Minibinder mutations against prophage integrase IntS

The binder covers a surface of prophage integrase IntS that runs from a set of strands, past a polar loop and helix, onto an alanine-rich helical stretch near the end of the target chain. The binder has 67 residues in three helices.

Target sequence: MALSDTAIRNAKPQTKQYKLFDGGGLFLIVRPTGAKLWRLKYRFGGKELQLSIGTYPETTLKEARERREDARRTMDAGADPSVERKKVAAAAVLAAGSTFSVIAEE

Starting binder: SEEDIFEEFLDEFETYMAKDKPKEGESPVEKFRRIFREIFRRTMRRNGITSEEEYRRYGELYLAWLQ

All structures and binding outcomes here are computational estimates, and none has been measured. A script chooses the mutations, always in the binder, and each round is compared with the parent, the best design so far.

Round 1. p.Glu52Asn changes a helix 3 glutamate that hydrogen-bonds to the backbone of target Glu105. Against the target, the variant shows no real change in predicted affinity. Asn52 rests on target Ala104 and bonds to its backbone instead, so one polar contact seems to replace another. The starting design remains the parent.

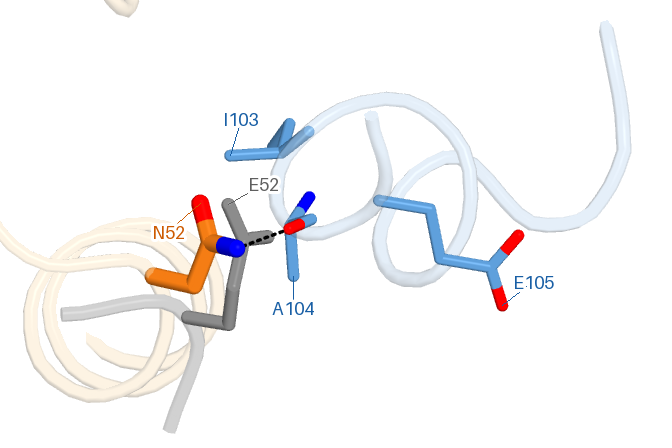
p.Glu52Asn beside target Ile103, Ala104 and Glu105, with the old side chain in gray, the new one in orange and target residues in blue. The close-ups each come from a single predicted structure, whose polar contacts are dashed; the text follows the consensus of the predictions, so the two can differ.

Round 2. p.Asp11Ala alters a helix 1 aspartate that lies against target Ser52 and Gly54, hydrogen-bonds to the serine and forms a salt bridge with target Arg85. The model suggests higher affinity than before. Ala11 fits against target Ser52 and Ile53, and binder Glu8 and Asn47 both engage target Arg31, although helix 2 loses contacts with target Ile103. A methyl group may suit this strand better than a carboxylate, which is costly to strip of water. This variant becomes the parent.

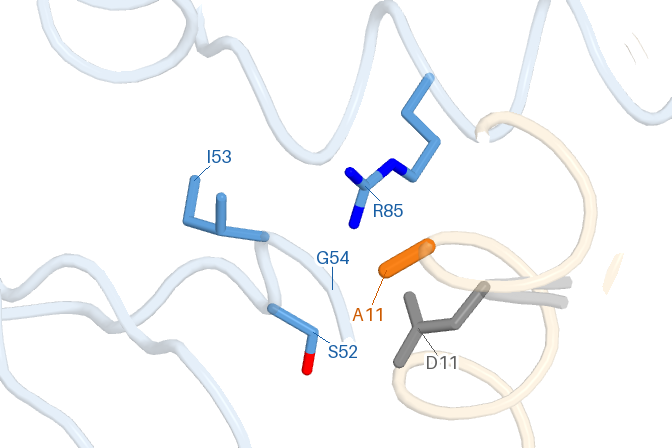
p.Asp11Ala with target Ser52, Ile53, Gly54 and Arg85.

Round 3. p.Leu10Ala shortens a helix 1 leucine that rests on target Arg85 and Ala89. The model says this weakens the interface. Ala10 reaches only the arginine, and binder Phe36 and Leu66 lose their respective contacts with target Phe100 and Val93. Leucine probably fills space that alanine cannot, helping to seat the binder along the target helix. The parent stays.

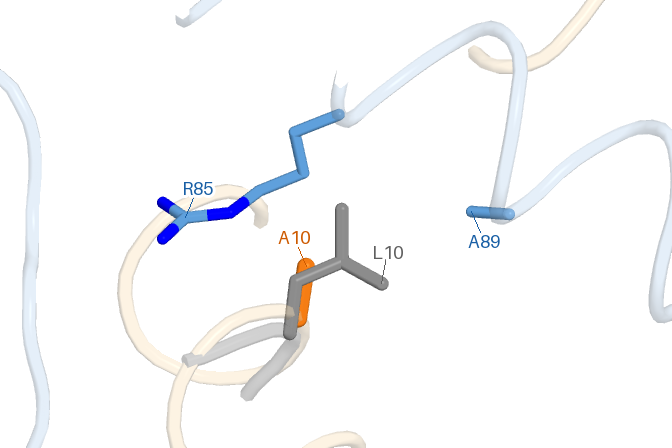
p.Leu10Ala with target Arg85 and Ala89.

Round 4. p.Leu66Val changes a leucine at the end of helix 3 that covers target Ala89, Ala90 and Val93. Predicted affinity for the target is essentially unchanged. Val66 keeps both alanines but falls short of the valine, so a smaller hydrophobic group appears sufficient. The parent keeps Leu66.

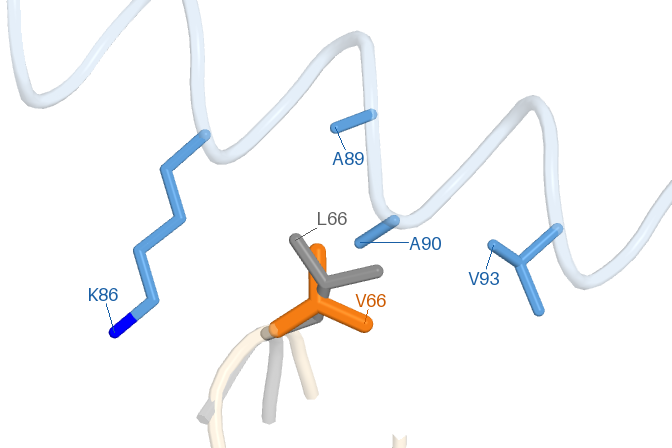
p.Leu66Val with target Lys86, Ala89, Ala90 and Val93.

Round 5. p.Phe32Tyr adds a hydroxyl to a helix 2 ring that touches target Ala92, Val93, Ala96 and Phe100. The model puts affinity higher than the parent's. Tyr32 retains only the two alanines, while binder Glu60 takes over from Phe36 against target Phe100. No hydrogen bond to the target appears for the hydroxyl, and the contacts do not explain the gain. The mutation is carried forward.

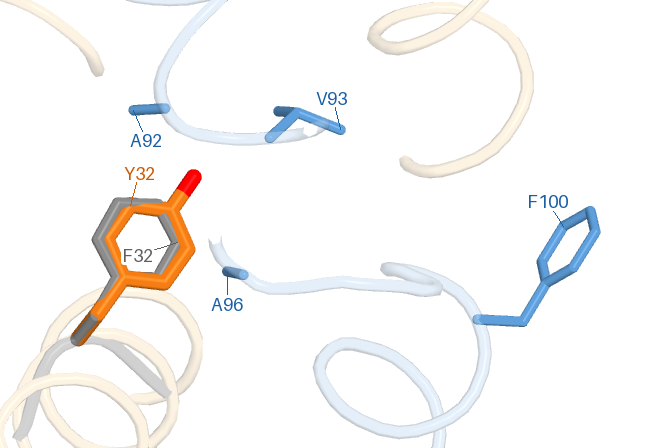
p.Phe32Tyr with target Ala92, Val93, Ala96 and Phe100.

Round 6. p.Glu12Leu, p.Arg37Asn, p.Arg56Lys and p.Gly59Lys come together. Binder Glu12 sits near the like charge of target Glu58, and Arg37 lies along target Glu105, bonding to its backbone. Binder Arg56 and Gly59 graze target Ile103, the arginine also grazing Ala104. The modelled interface is weaker. Leu12 settles on target Glu58, and Lys59 bonds to the backbone of target Ile103 and touches Ala104, but Asn37 and Lys56 make only glancing contact. The lost hydrogen bond at position 37 may contribute, though no mutation is isolated. All four are dropped.

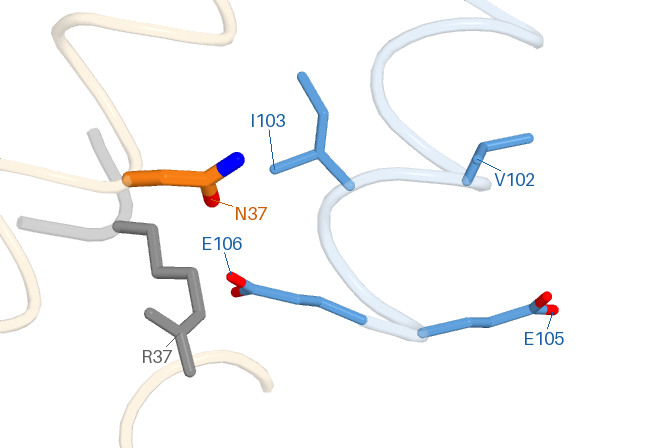
p.Arg37Asn with target Val102, Ile103, Glu105 and Glu106.

Round 7. p.Glu12Asp, p.Tyr16Ala, p.Lys21Pro and p.Tyr55Phe are combined. Binder Glu12 is still close to target Glu58, on which binder Tyr16 rests. Binder Lys21, in a loop, has no persistent target contact, and Tyr55 brushes target Ile103. The variant shows a gain in predicted affinity. Asp12 hydrogen-bonds to both the side chain and backbone of target Thr55. Ala16 and Pro21 make no lasting contact, and Phe55 remains marginal. Trading charge repulsion for hydrogen bonds is a plausible cause, but the credit belongs to the set. All four enter the parent.

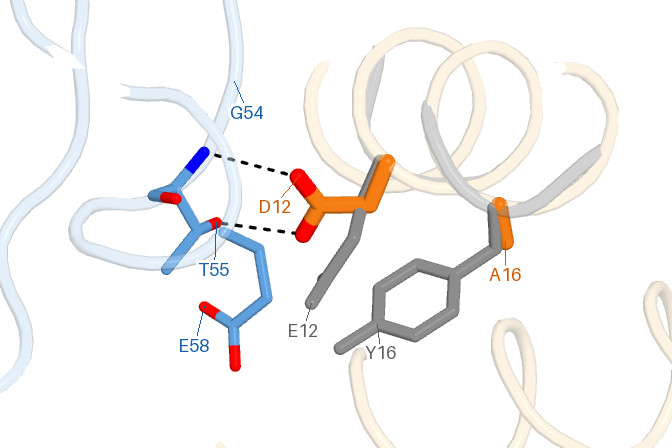
p.Glu12Asp and p.Tyr16Ala with target Gly54, Thr55 and Glu58.

Round 8. p.Glu14Gln neutralizes a helix 1 glutamate that lies against target Arg85 and forms a salt bridge with it. The model leaves affinity about where it was. Gln14 hardly reaches the arginine, but binder Glu7 picks up the salt bridge and hydrogen-bonds to target Ser82, which may compensate. The parent keeps Glu14.

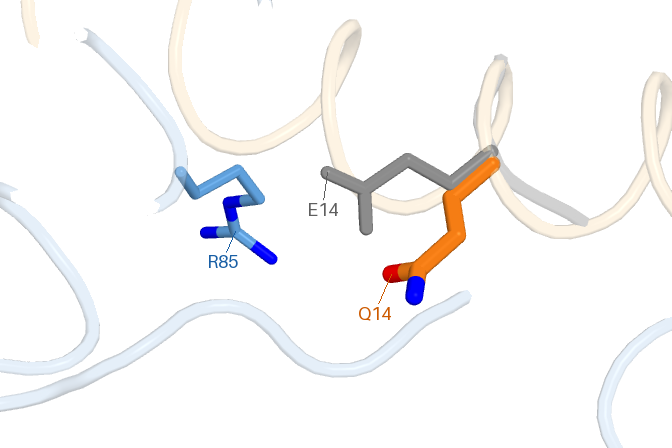
p.Glu14Gln with target Arg85.

Round 9. p.Leu10Glu puts an acid in place of the leucine lying on target Arg85 and Ala89. The model says this severely weakens the interface. No reliable bound arrangement emerges, so new contacts cannot be read. Despite the nearby arginine, the site seems to need nonpolar bulk, consistent with the milder loss for alanine. Leu10 stays.

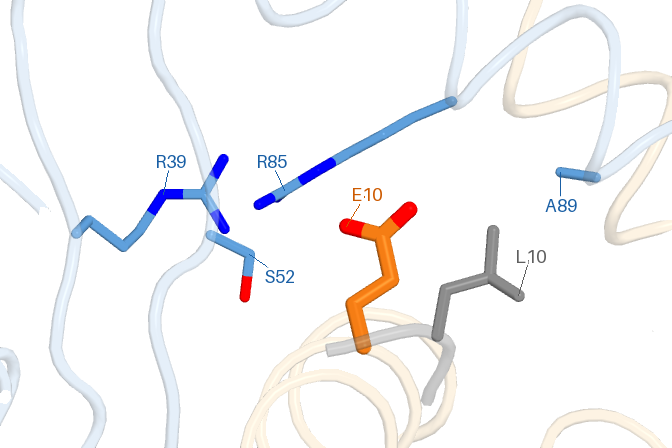
p.Leu10Glu with target Arg39, Ser52, Arg85 and Ala89.

Round 10. p.Leu63Phe enlarges a helix 3 leucine that contacts target Val93, Thr99 and Phe100. Computed affinity for the target shows little change. Phe63 holds all three and adds target Ile103, which binder Phe40 releases. The patch apparently accommodates a ring, with contacts redistributed for no net benefit. The parent is unchanged.

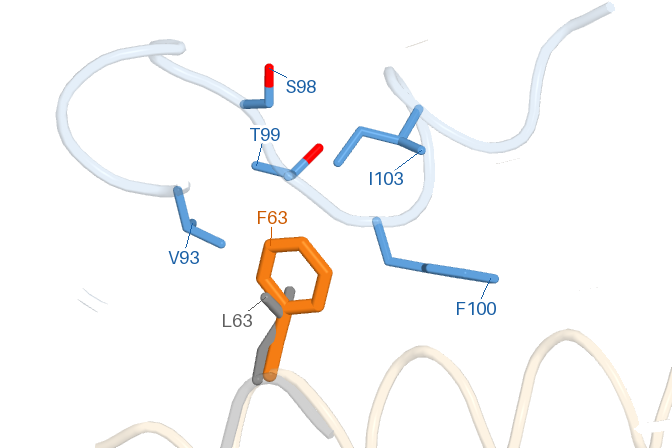
p.Leu63Phe with target Val93, Ser98, Thr99, Phe100 and Ile103.

Round 11. p.Arg46Trp replaces a helix 2 arginine that lies across target Ala35 and Leu37. The model suggests lower affinity than before. Trp46 leaves both and only skims target Arg31, while binder Tyr32 and Arg33 replace Phe40 on target Ile103. The rigid indole may fit poorly where a flexible chain can lie along the strands. The mutation is not kept.

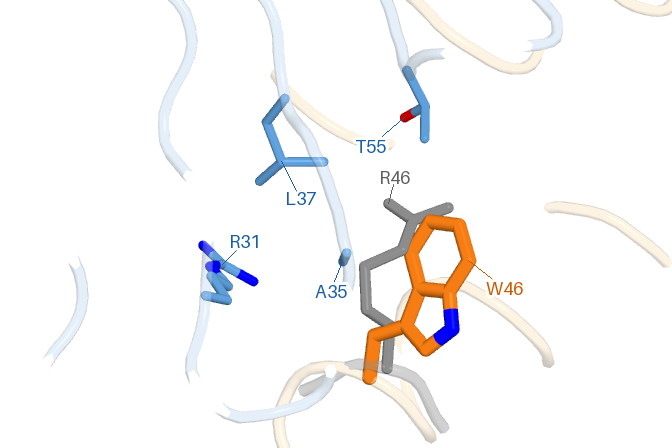
p.Arg46Trp with target Arg31, Ala35, Leu37 and Thr55.

Round 12. p.Leu10Asp places a shorter acid at the leucine that touches target Arg85 and Ala89. The modelled interface is far weaker, and the binder has no dependable placement. Alanine, glutamate and aspartate all point to a need for hydrophobic packing here, with the acids probably paying an extra price for burying charge. The parent stands.

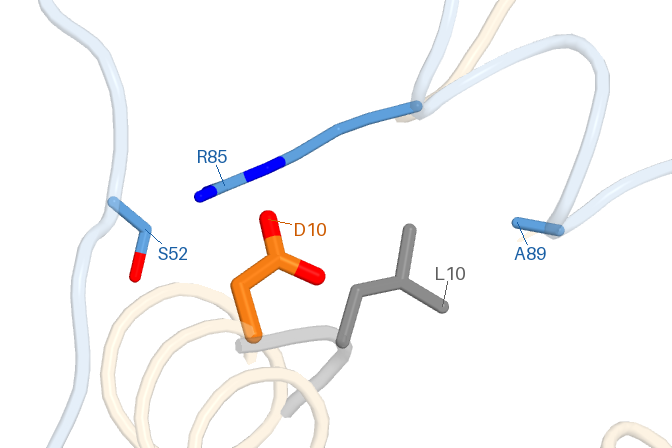
p.Leu10Asp with target Ser52, Arg85 and Ala89.

Round 13. p.Arg46Ala trims the arginine resting on target Ala35 and Leu37 to a methyl group. The variant shows no appreciable change in predicted affinity. Ala46 loses both contacts and has only a faint one with target Arg31. The arginine's packing therefore looks dispensable, and the loss with tryptophan more likely reflects bulk or shape. The parent retains Arg46.

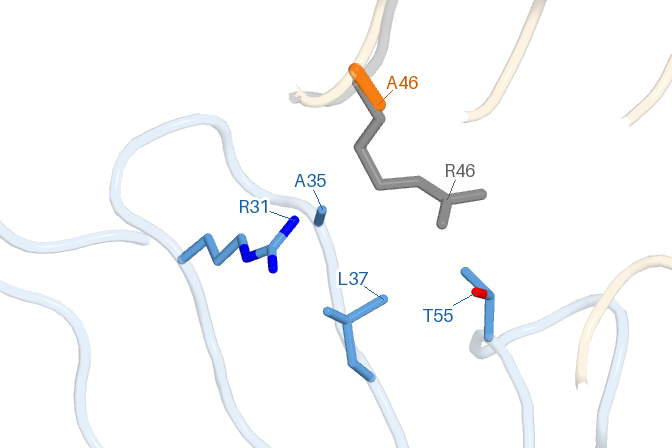
p.Arg46Ala with target Arg31, Ala35, Leu37 and Thr55.

Round 14. p.Leu66Asp introduces a charge where leucine covers target Ala89, Ala90 and Val93. The model puts affinity far lower than before and cannot place the binder with confidence. Since valine is tolerated, the likely problem is a carboxylate facing nonpolar side chains that offer it no hydrogen bonds. Leu66 stays.

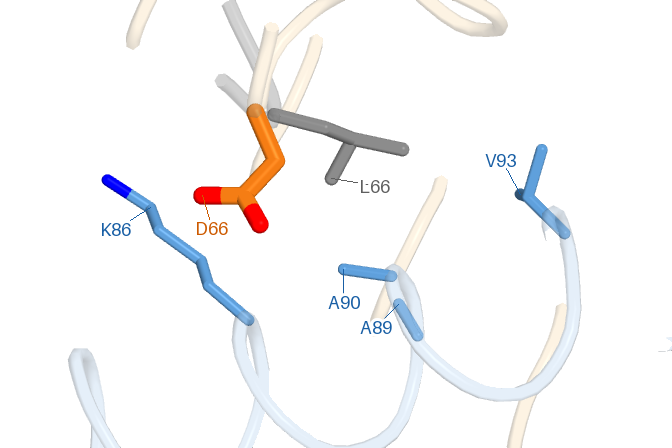
p.Leu66Asp with target Lys86, Ala89, Ala90 and Val93.

Round 15. p.Thr15Gln lengthens a helix 1 residue that hydrogen-bonds to target Thr59 and Arg67. The model says the interface holds at about the same strength. Gln15 keeps both partners and adds bonds to target Glu63 and the backbone of Glu58. These may gain little because they replace bonds to water and restrain a flexible side chain. The parent keeps Thr15.

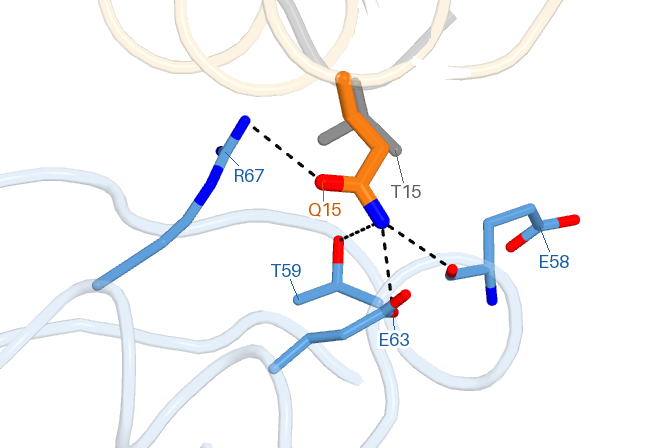
p.Thr15Gln with target Glu58, Thr59, Glu63 and Arg67.

Round 16. p.Arg37Phe changes a helix 2 arginine that, in this parent, only grazes target Val102 and Glu105. Predicted affinity for the target is about the same. Phe37 lies against target Ile103 and Glu105, but binder Phe40 loses its hold on the isoleucine, so one ring may simply stand in for another. The mutation is not adopted.

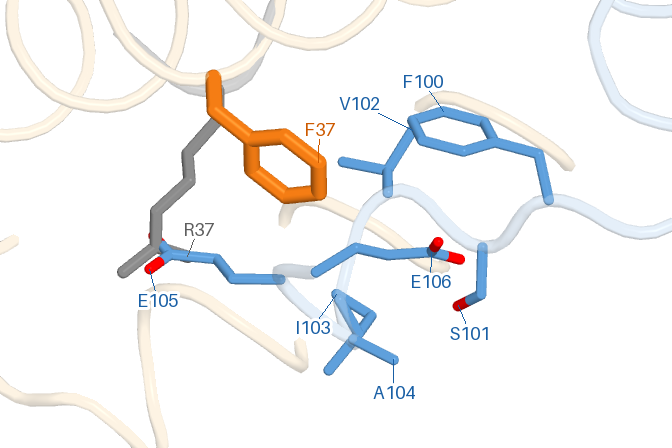
p.Arg37Phe with the target stretch from Phe100 to Glu106.

Round 17. p.Arg46Ile, p.Phe55Tyr, p.Leu63His and p.Trp65Leu come together. Binder Arg46 rests on target Ala35 and Leu37, Phe55 brushes target Ile103, and Leu63 contacts target Val93, Thr99 and Phe100. Binder Trp65 lies on target Lys86 and bonds to it through its own backbone. The model suggests much lower affinity, with no trustworthy complex. A polar histidine on the hydrophobic patch and the loss of the tryptophan ring are both plausible causes, but they cannot be separated from each other or the rest. None is kept.

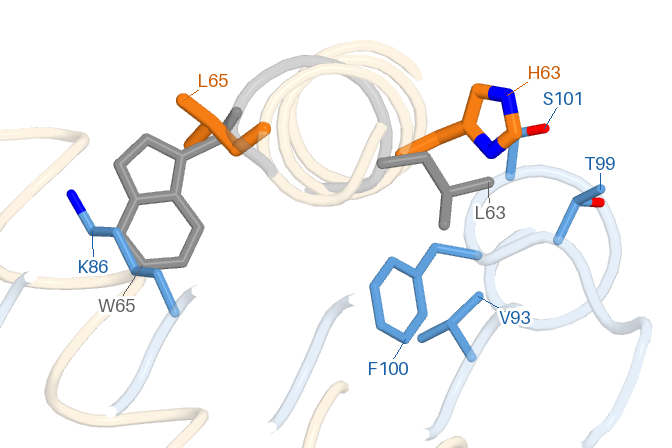
p.Leu63His and p.Trp65Leu with target Lys86, Val93, Thr99 and Phe100.

Round 18. p.Arg56Lys swaps one basic residue for another in helix 3, where the arginine now rests on target Ala104. The modelled interface stays about as strong. Lys56 only brushes target Phe100 and Ala104, so this contact seems minor. That hints that the other mutations drove the loss in round 6, although the parent differed then. Arg56 remains.

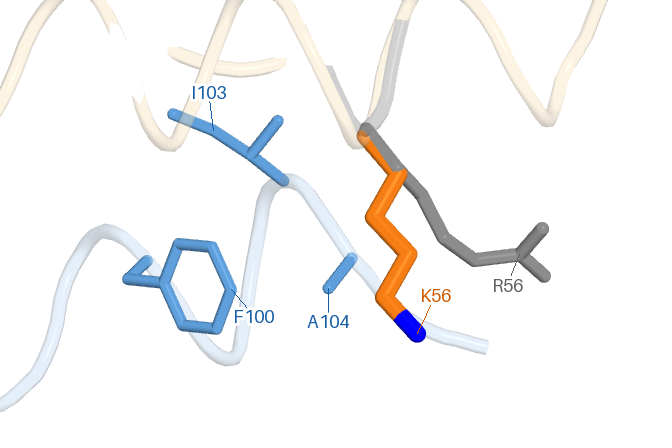
p.Arg56Lys with target Phe100, Ile103 and Ala104.

Round 19. p.Phe40Met, p.Arg41Met, p.Gly59Tyr and p.Tyr62Val are combined. Binder Phe40 leans on target Ile103, which binder Arg41 and Gly59 just reach, and binder Tyr62 skims target Ala89. The variant shows a large loss in predicted affinity. None of the new residues keeps a stable target contact, and the salt bridge to target Arg85 passes from binder Glu14 to Glu7. Tyrosine in place of glycine could cause crowding, or the set could disturb packing between the binder's helices, but no single cause is established. The parent stays.

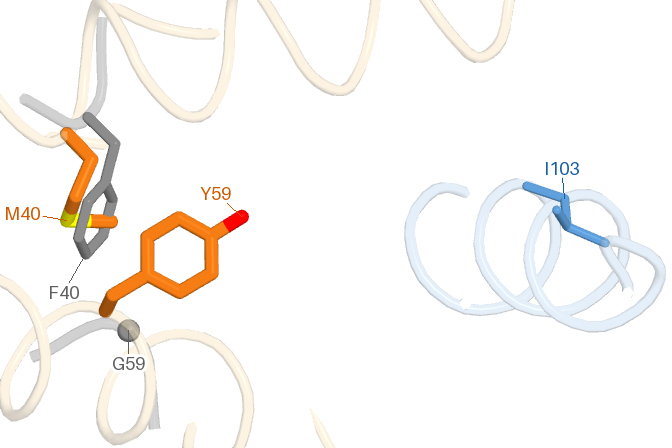
p.Gly59Tyr and p.Phe40Met with target Ile103.

The best design is the round 7 variant, carrying p.Asp11Ala, p.Glu12Asp, p.Tyr16Ala, p.Lys21Pro, p.Phe32Tyr and p.Tyr55Phe. It is predicted to bind far better than the starting design, with a confidently modelled interface.

Final binder: SEEDIFEEFLADFETAMAKDPPKEGESPVEKYRRIFREIFRRTMRRNGITSEEEFRRYGELYLAWLQ

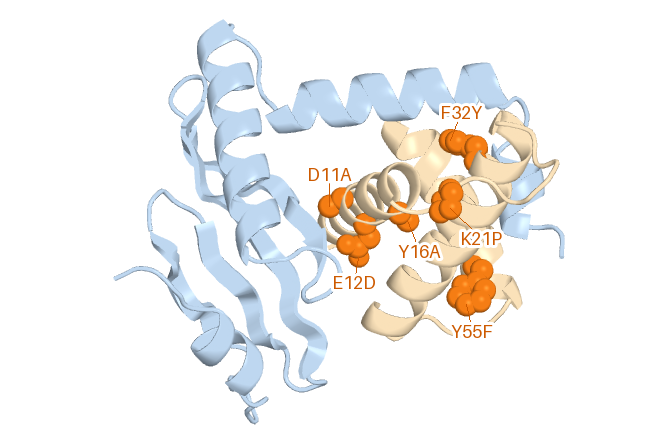
The whole final complex, with the target in pale blue, the binder in pale orange and side chains that differ from the start as orange spheres.

The predictions favor hydrophobic cover along the target's alanine-rich helix. The clearest preferences are leucine at binder position 10, against target Arg85 and Ala89, and leucine or valine at 66, against target Ala89 and Ala90. Leucine or phenylalanine suits binder position 63, on target Val93, Thr99 and Phe100, and tyrosine is preferred to phenylalanine at 32. Binder Trp65 on target Lys86, and Phe36 and Phe40 on target Ile103, complete this face, though none is tested alone.

Along the target's strands and polar loop, the predictions favor alanine over aspartate at binder position 11, and threonine or glutamine at 15 to bond with target Thr59 and Arg67. Binder Asp12 pairs with target Thr55, but is supported only as part of a set. Binder positions 14, 37, 52 and 56 each tolerate the single substitution tried, and extra contacts alone do not reliably raise predicted affinity. The predictions argue against alanine at binder position 10, tryptophan at 46 and, most strongly among single mutations, an acid at 10 or 66.